# Designing a minibinder against a YokE-like PH domain

The target is a YokE-like PH domain-containing protein from Bacillaceae.

Target sequence: MKAIYSQPYLIVNREIINNEQIYLQSEKYIFLFVDQIITSKDKFNIEEVLDLSYKLLSTNYCLLYLHTNQGIFTYKVESPPDKFIEEFVKLKRTY

Starting binder sequence: SRDRELDEVRRELRALRRALPDAPDQEFLIRLLELITRLYRRVVRKGPEKAMRRLIRLFKMVVQADSAEEYRRALDEMERILDDVEREAQ

This is the structural model for those sequences.
């Protein structure tokens, strides 16, 4: 199955390397499929995702919110995820 | 019986009302969004389901809020939702 759209997001992990604390960022993806949204942390059937919203906090720091029937899930993205939201809205109209 | 989760939400709501800023305040806004998220998770687990859509709308309103008046209106709506959730929990 191919994703309709892939939204990059960031995971920040705290690591101890050579007895020093550092913060590492890893790029992961939120995949939009016809019937699912799949991330490295979570999996949702599309009907479980009721709405999306975001808050731009700074130039390279935005929080994307998935409003689901399991809770509100938050993803750090580098810019407003307008295309992801657009594709989601198109999908919900059809689905 | 007593619902400890709802009591904690109400306590924090009162704290936010006392800390209401005069101007846009990102830290306040994040605290309010986190509180809405806590109530939402409680509602997901124990109901009422009808509060879910109200909390989503409130969350989106808070994300866009940029004045003390909008913060106050959001706190008022949060309290109305919490009142309804508390009533249903009895």
């Amino acid at each position: 199955m191919k994703a309709i759209y892939s939204q990059p997001y960031l995971i920040v992990n705290r690591e101890i390397i050579n007895n020093e604390q550092i913060y590492l960022q890893s790029e992961k993806y939120i995949f939009l499929f016809v019937d699912q949204i799949i991330t490295s942390k979570d999996k949702f059937n599309i009907e479980e995702v009721l709405d999306l919203s975001y808050k731009l906090l700074s130039t390279n720091y935005c929080l994307l919110y998935l409003h689901t029937n399991q809770g509100i899930f938050t993803y750090k993205v580098e810019s407003p995820p307008d295309k992801f939201i657009e594709e989601f809205v198109k999908l919900k109209r059809t689905y | 019986s007593r619902d400890r989760e709802l009591d904690e939400v109400r306590r924090e709501l009162r704290a936010l009302r006392r800390a209401l800023p005069d101007a846009p305040d990102q830290e306040f806004l994040i605290r309010l969004l986190e509180l809405i998220t806590r109530l939402y998770r409680r509602v997901v687990r124990k109901g009422p389901e009808k509060a879910m859509r109200r909390l989503i709308r409130l969350f989106k309103m808070v994300v866009q809020a940029d004045s003390a008046e909008e913060y106050r209106r959001a706190l008022d709506e949060m309290e109305r939702i919490l009142d309804d959730v508390e009533r249903e929990a009895q």

All structures and outcomes described here are model predictions, and none has been checked by experiment.

## Helices 2 and 3 against the target's strands

What does T37V do in helix 2 of the binder? Predicted affinity decreases. T37 rests against target I72, whereas the valine candidate cannot be placed on the target with confidence. Valine has nearly the shape of threonine but lacks its hydroxyl, so that polar group may matter. The starting design remains the template, the best design so far and the one that receives the next mutation.

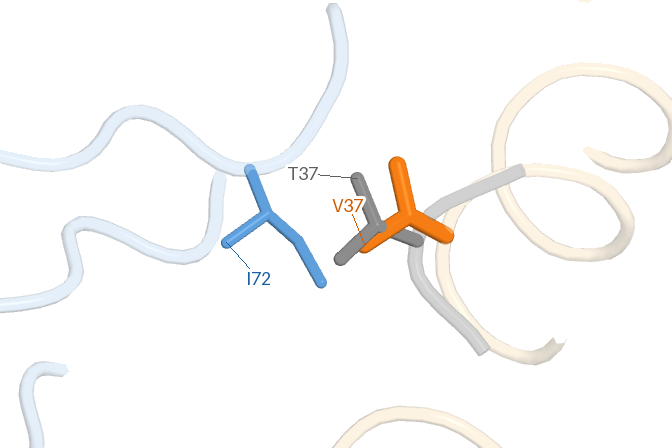
Binder mutation T37V beside target I72, with the old side chain in gray, the new one in orange and the target in blue. Throughout, dashed lines are the polar contacts of just the one model drawn; the text follows the consensus of the predictions, so the two can differ.

How does K60F, in binder helix 3, fare? It ranks far worse. K60 forms a salt bridge with target D51 and also touches target S53, and with phenylalanine there is no reliable model of the complex. An uncharged ring cannot replace the charge pair and probably suits this polar patch poorly. The template keeps K60.

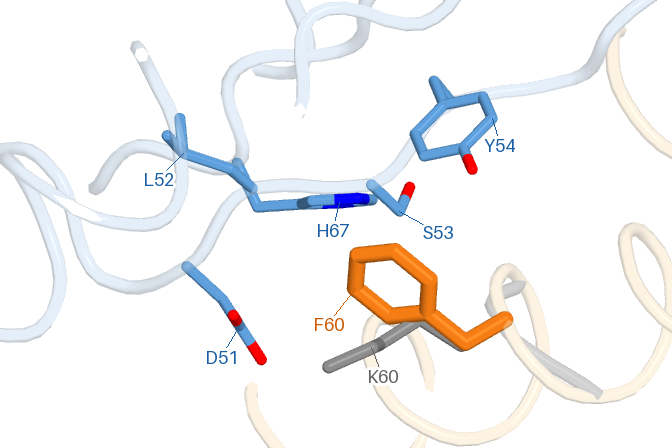
K60F laid onto the earlier design's pose, with target D51, L52, S53, Y54 and H67.

What about V63I, a turn further along helix 3? Predicted affinity increases. V63 lies against target K55 and makes a backbone hydrogen bond to it. Isoleucine keeps both interactions and also reaches target Y54 and Y65. Its extra carbon plausibly fills more of the space beside these residues. This candidate becomes the template.

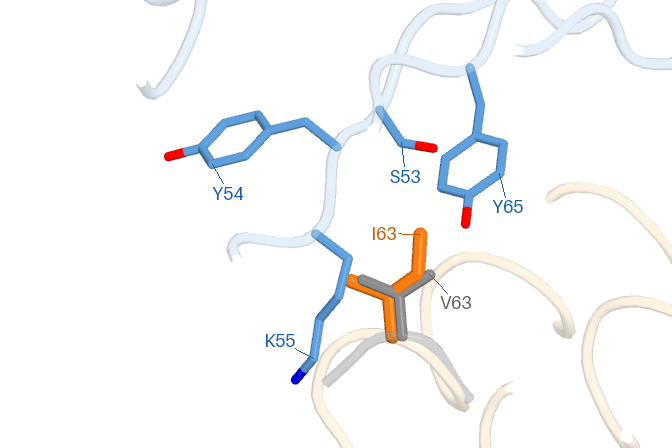
V63I among target S53, Y54, K55 and Y65.

How does T37V behave now that the binder carries I63? It again ranks worse and is dropped. This time the model shows valine against target I72, just as threonine was, while binder K60 loses its contact with target S53. Touching I72 is evidently not the whole story, although no modelled hydrogen bond to the target explains the preference for threonine.

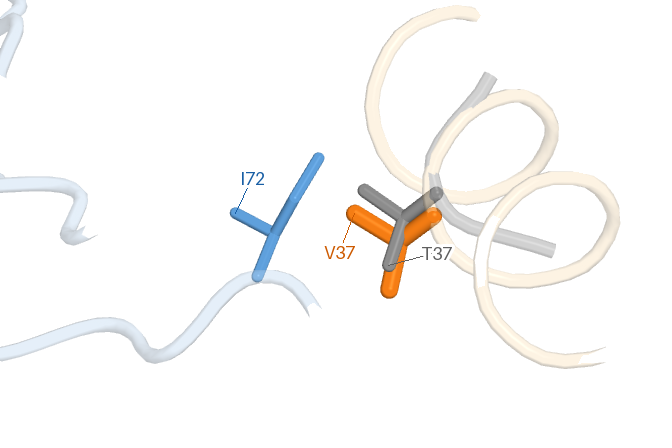
T37V next to target I72.

What happens when T37E puts a charge at the same position? Predicted affinity decreases sharply, so T37 stays. Glutamate still meets target I72, but binder Q26 no longer contacts target L57. A likely cost is that the longer side chain brings a carboxylate, which prefers water, up to a hydrophobic residue that cannot balance its charge.

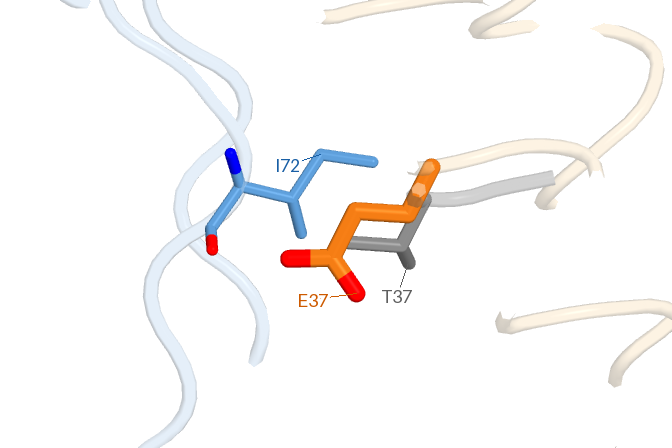
T37E alongside target I72.

## Helix 3 and the target's surface from L50 to I72

What is the effect of a small polar residue in helix 3, with K60S? The mutation is predicted to impair binding severely. The template's lysine pairs with target D51 and lies against target S53, while the serine candidate has no dependable bound arrangement. Serine and phenylalanine differ greatly, yet both lack a positive charge on a long, flexible chain. That combination is probably what the site favors, and K60 is retained.

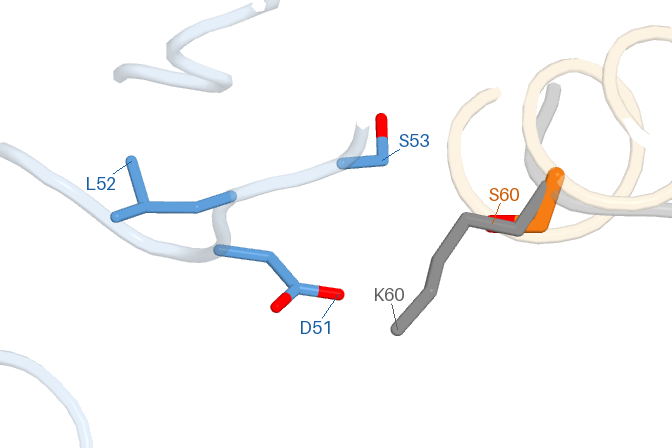
K60S with target D51, L52 and S53.

How does the neighboring binder position respond to F59L? The candidate ranks far worse and is set aside. F59 nestles against target Y65, H67 and I72, a patch of two rings and a branched hydrocarbon chain. With leucine, the binder's placement becomes uncertain. Leucine is hydrophobic too, which suggests that the patch also needs the size or flat face of the phenyl ring.

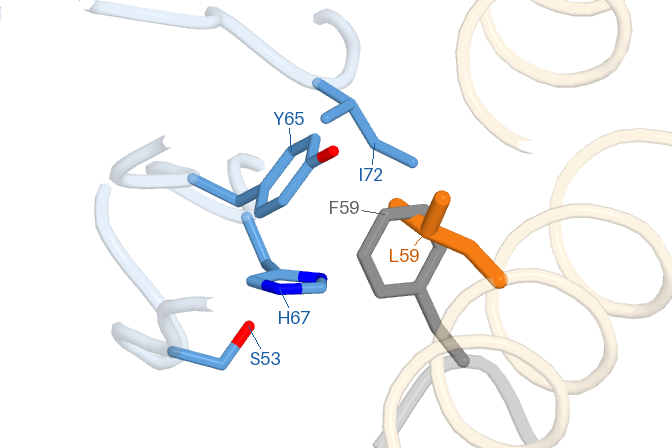
F59L facing target S53, Y65, H67 and I72.

What follows from R53G, nearer the start of helix 3? Predicted affinity decreases. In the template, binder R53 makes a hydrogen bond to the backbone of target L50, whereas glycine has no lasting contact with the target. The missing bond may account for the result, and glycine's flexibility could also weaken the helix. The template keeps its arginine.

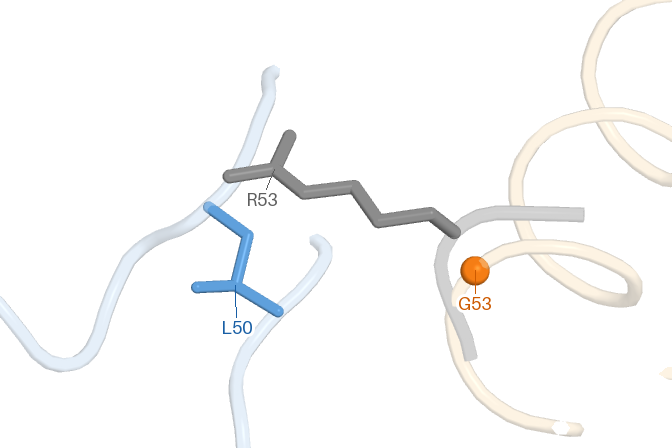
Binder R53G near target L50.

Where does F59E leave the binder? It ranks far below the template, which is unchanged. The ring that met target Y65, H67 and I72 is gone, and the model finds no convincing way to seat the candidate. Glutamate offers much less nonpolar surface, and burying its charge against this patch would probably be costly.

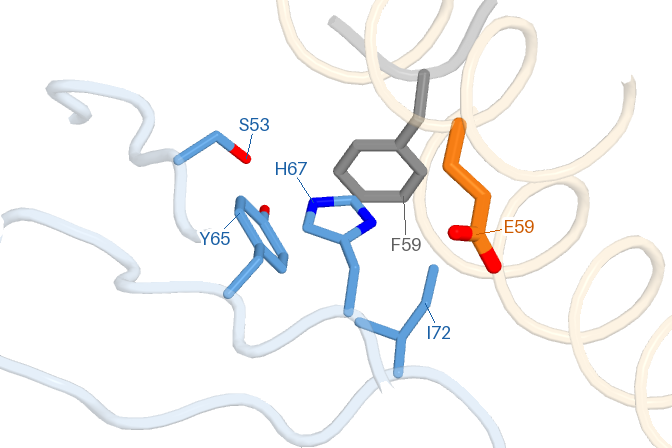
F59E shown with target S53, Y65, H67 and I72.

## Helix 2 near target L57 and I72

What does a large aromatic residue do early in helix 2, as in Q26W? It is predicted to impair binding and is not kept. Q26 touches target L57, but tryptophan makes no consistent contact with the target, and binder L29 loses its contact with target K55. The bulky ring may be unable to point toward L57 from this position. A larger side chain does not automatically make a larger interface.

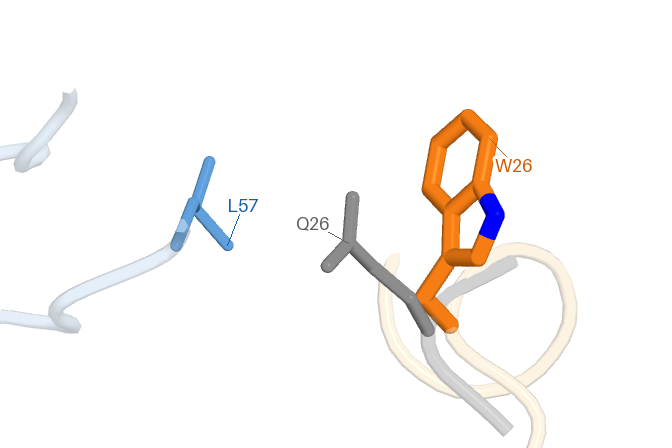
Q26W near target L57.

And what if T37G removes a helix 2 side chain altogether? Predicted affinity decreases steeply. Where threonine sat against target I72, glycine only grazes it, and it may loosen the helix as well. Taken with valine and glutamate, this suggests that the position favors a compact side chain offering both some packing surface and an uncharged polar group. T37 remains in the template.

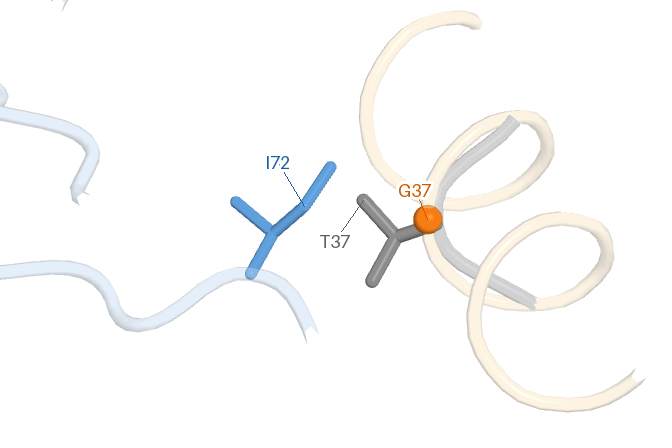
T37G beside target I72.

## Helix 3 around target K55 and Y65

How does the binder take I63E? This candidate ranks far worse. Binder I63 contacts target Y54, K55 and Y65 and has a backbone hydrogen bond to K55, but the glutamate version yields no trustworthy complex. An acid might seem a natural partner for K55. However, much of a lysine side chain is hydrocarbon, and the order of isoleucine, then valine, then glutamate suggests that nonpolar packing matters more here. I63 is carried forward.

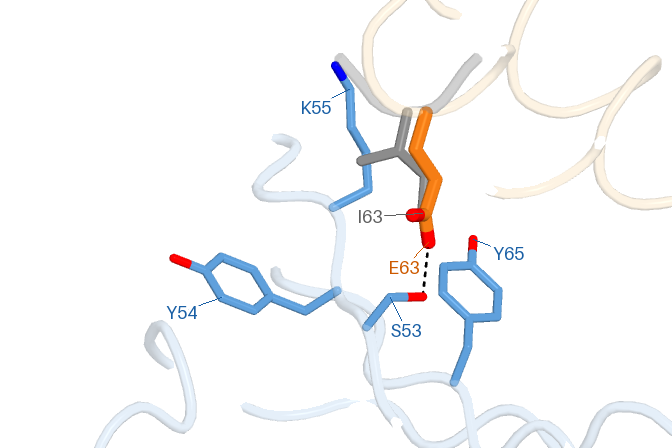
I63E among target S53, Y54, K55 and Y65.

What comes of F59T, which puts a small branched residue in helix 3? The predicted result is a large decrease in affinity, and F59 stays. Threonine is probably too short to span target Y65, H67 and I72 as phenylalanine does, though the candidate's position is too uncertain to read new contacts. Nonpolar, acidic and small polar replacements all rank far worse, which points to the aromatic ring as the important feature.

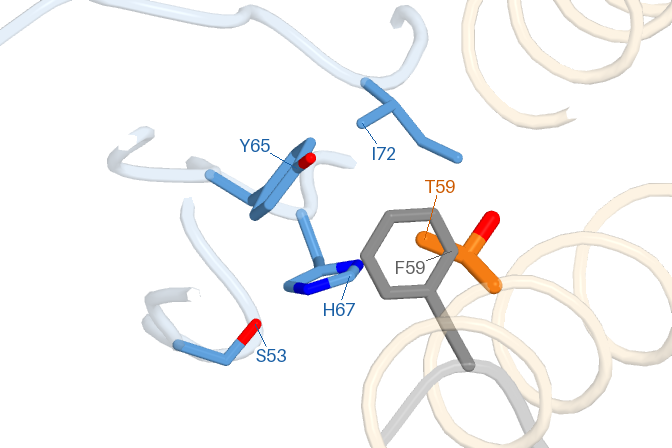
F59T opposite target S53, Y65, H67 and I72.

## Helix 2 and the target's surface from L57 to Y65

What does I30F do in helix 2? Predicted affinity increases greatly. I30 has no persistent contact with the target, whereas phenylalanine settles against target L57 and L63. The ring probably reaches across a gap that isoleucine cannot, covering hydrophobic surface on both leucines.

Some contacts disappear along the way: binder Q26 with target L57, binder L29 with target K55, and binder I63 with target Y54. The new packing appears to outweigh them. The contrast with Q26W suggests that an aromatic residue helps only where the helix aims it at a suitable surface. The candidate, carrying both F30 and I63, becomes the template.

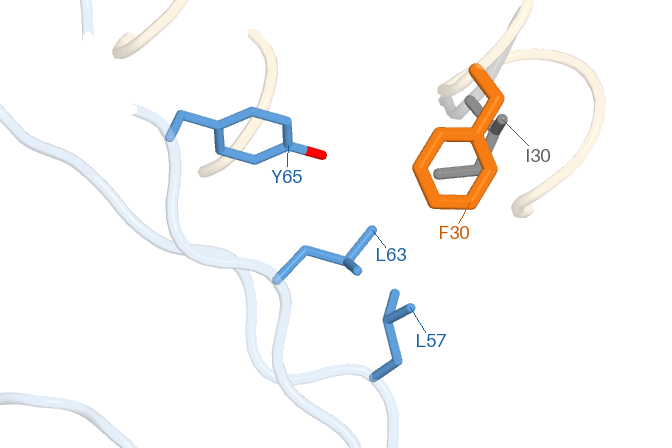
I30F with target L57, L63 and Y65.

How does L33M, one helical turn along, compare? It ranks far worse and is discarded. Binder L33 only brushes target Y65, while methionine makes fuller contact with it, and binder I63 gains contacts with target Y54 and Y65. These gains do not explain the outcome. Leucine's branched shape may support the binder's own fold better than flexible methionine does, but that is conjecture.

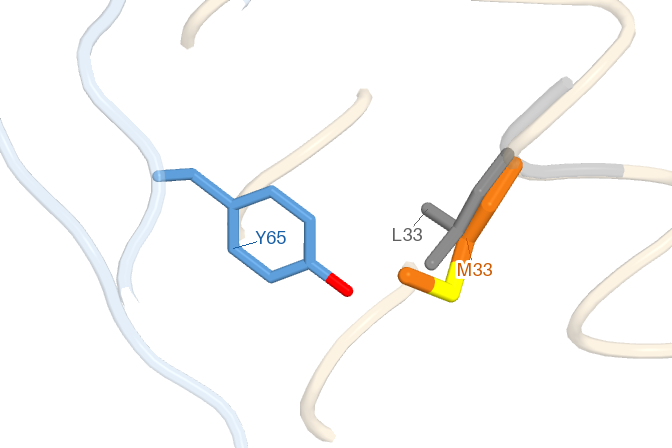
L33M next to target Y65.

What does proline do at that position, with L33P? It is predicted to impair binding strongly. Leucine's light touch on target Y65 is lost, and proline makes no stable contact in its place. Elsewhere, binder I63 gains contact with target Y65, and binder Q64 forms a hydrogen bond to the backbone of target Y54. Proline lacks the backbone NH that a helix uses for hydrogen bonding, so it may distort helix 2 besides removing leucine's shape. The template keeps L33.

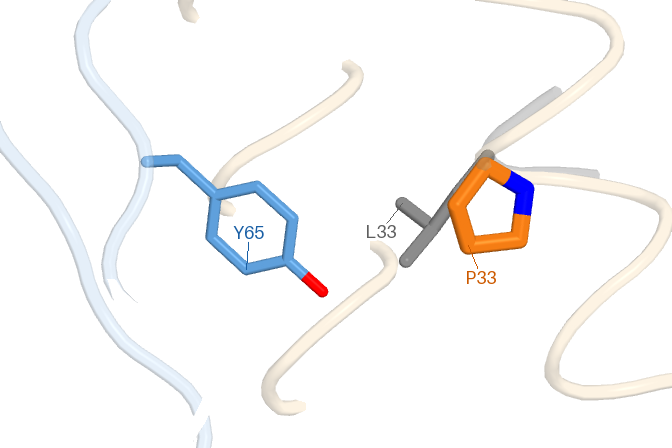
L33P beside target Y65.

## The whole interface

The best design overall carries V63I and I30F, and it ranks far better than the starting design, with a confidently predicted interface.

Final binder sequence: SRDRELDEVRRELRALRRALPDAPDQEFLFRLLELITRLYRRVVRKGPEKAMRRLIRLFKMVIQADSAEEYRRALDEMERILDDVEREAQ

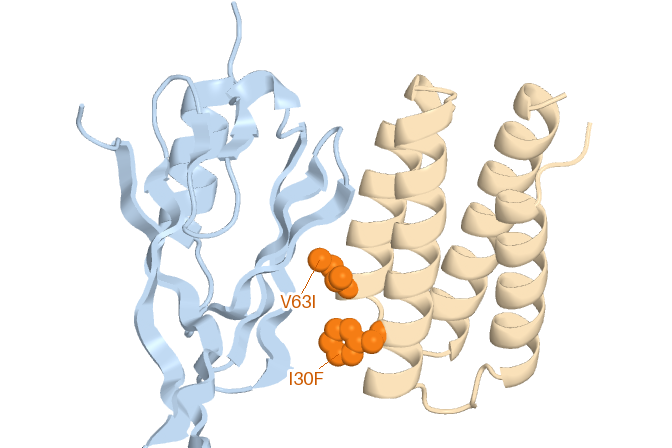
The whole final complex, with the target in pale blue, the binder in pale orange and the side chains changed by I30F and V63I as orange spheres.

The predictions favor a binder that lays helices 2 and 3 against the target's strands, with aromatic rings at positions 30 and 59. Binder F30 covers target L57 and L63, and binder F59 meets target Y65, H67 and I72. At binder position 63, beside target K55, they favor a branched hydrophobic residue, with isoleucine ahead of valine.

The polar preferences are also specific. The models favor a long, positive side chain at binder position 60 to pair with target D51, and threonine at position 37 against target I72. Arginine, which can hydrogen bond to the backbone of target L50, is preferred over glycine at binder position 53. Leucine is favored at binder position 33 despite its minimal contact.

Other binder residues complete the modelled interface. Y40 lies against target T68, G71 and I72 and hydrogen bonds to the T68 backbone. Binder V44 meets the target loop at N69 and Q70, binder M52 touches target N69, and binder I56 rests on target L50, D51 and H67. No candidate varies these positions, so their best side chains remain unknown.

The predictions argue against acids at binder positions 37, 59 and 63, against giving up the ring of F59 or the charge of K60, and against glycine or proline at the helical sites tried. They favor added bulk where it reaches a matching surface, as at binder positions 30 and 63, but not tryptophan at 26 or methionine at 33.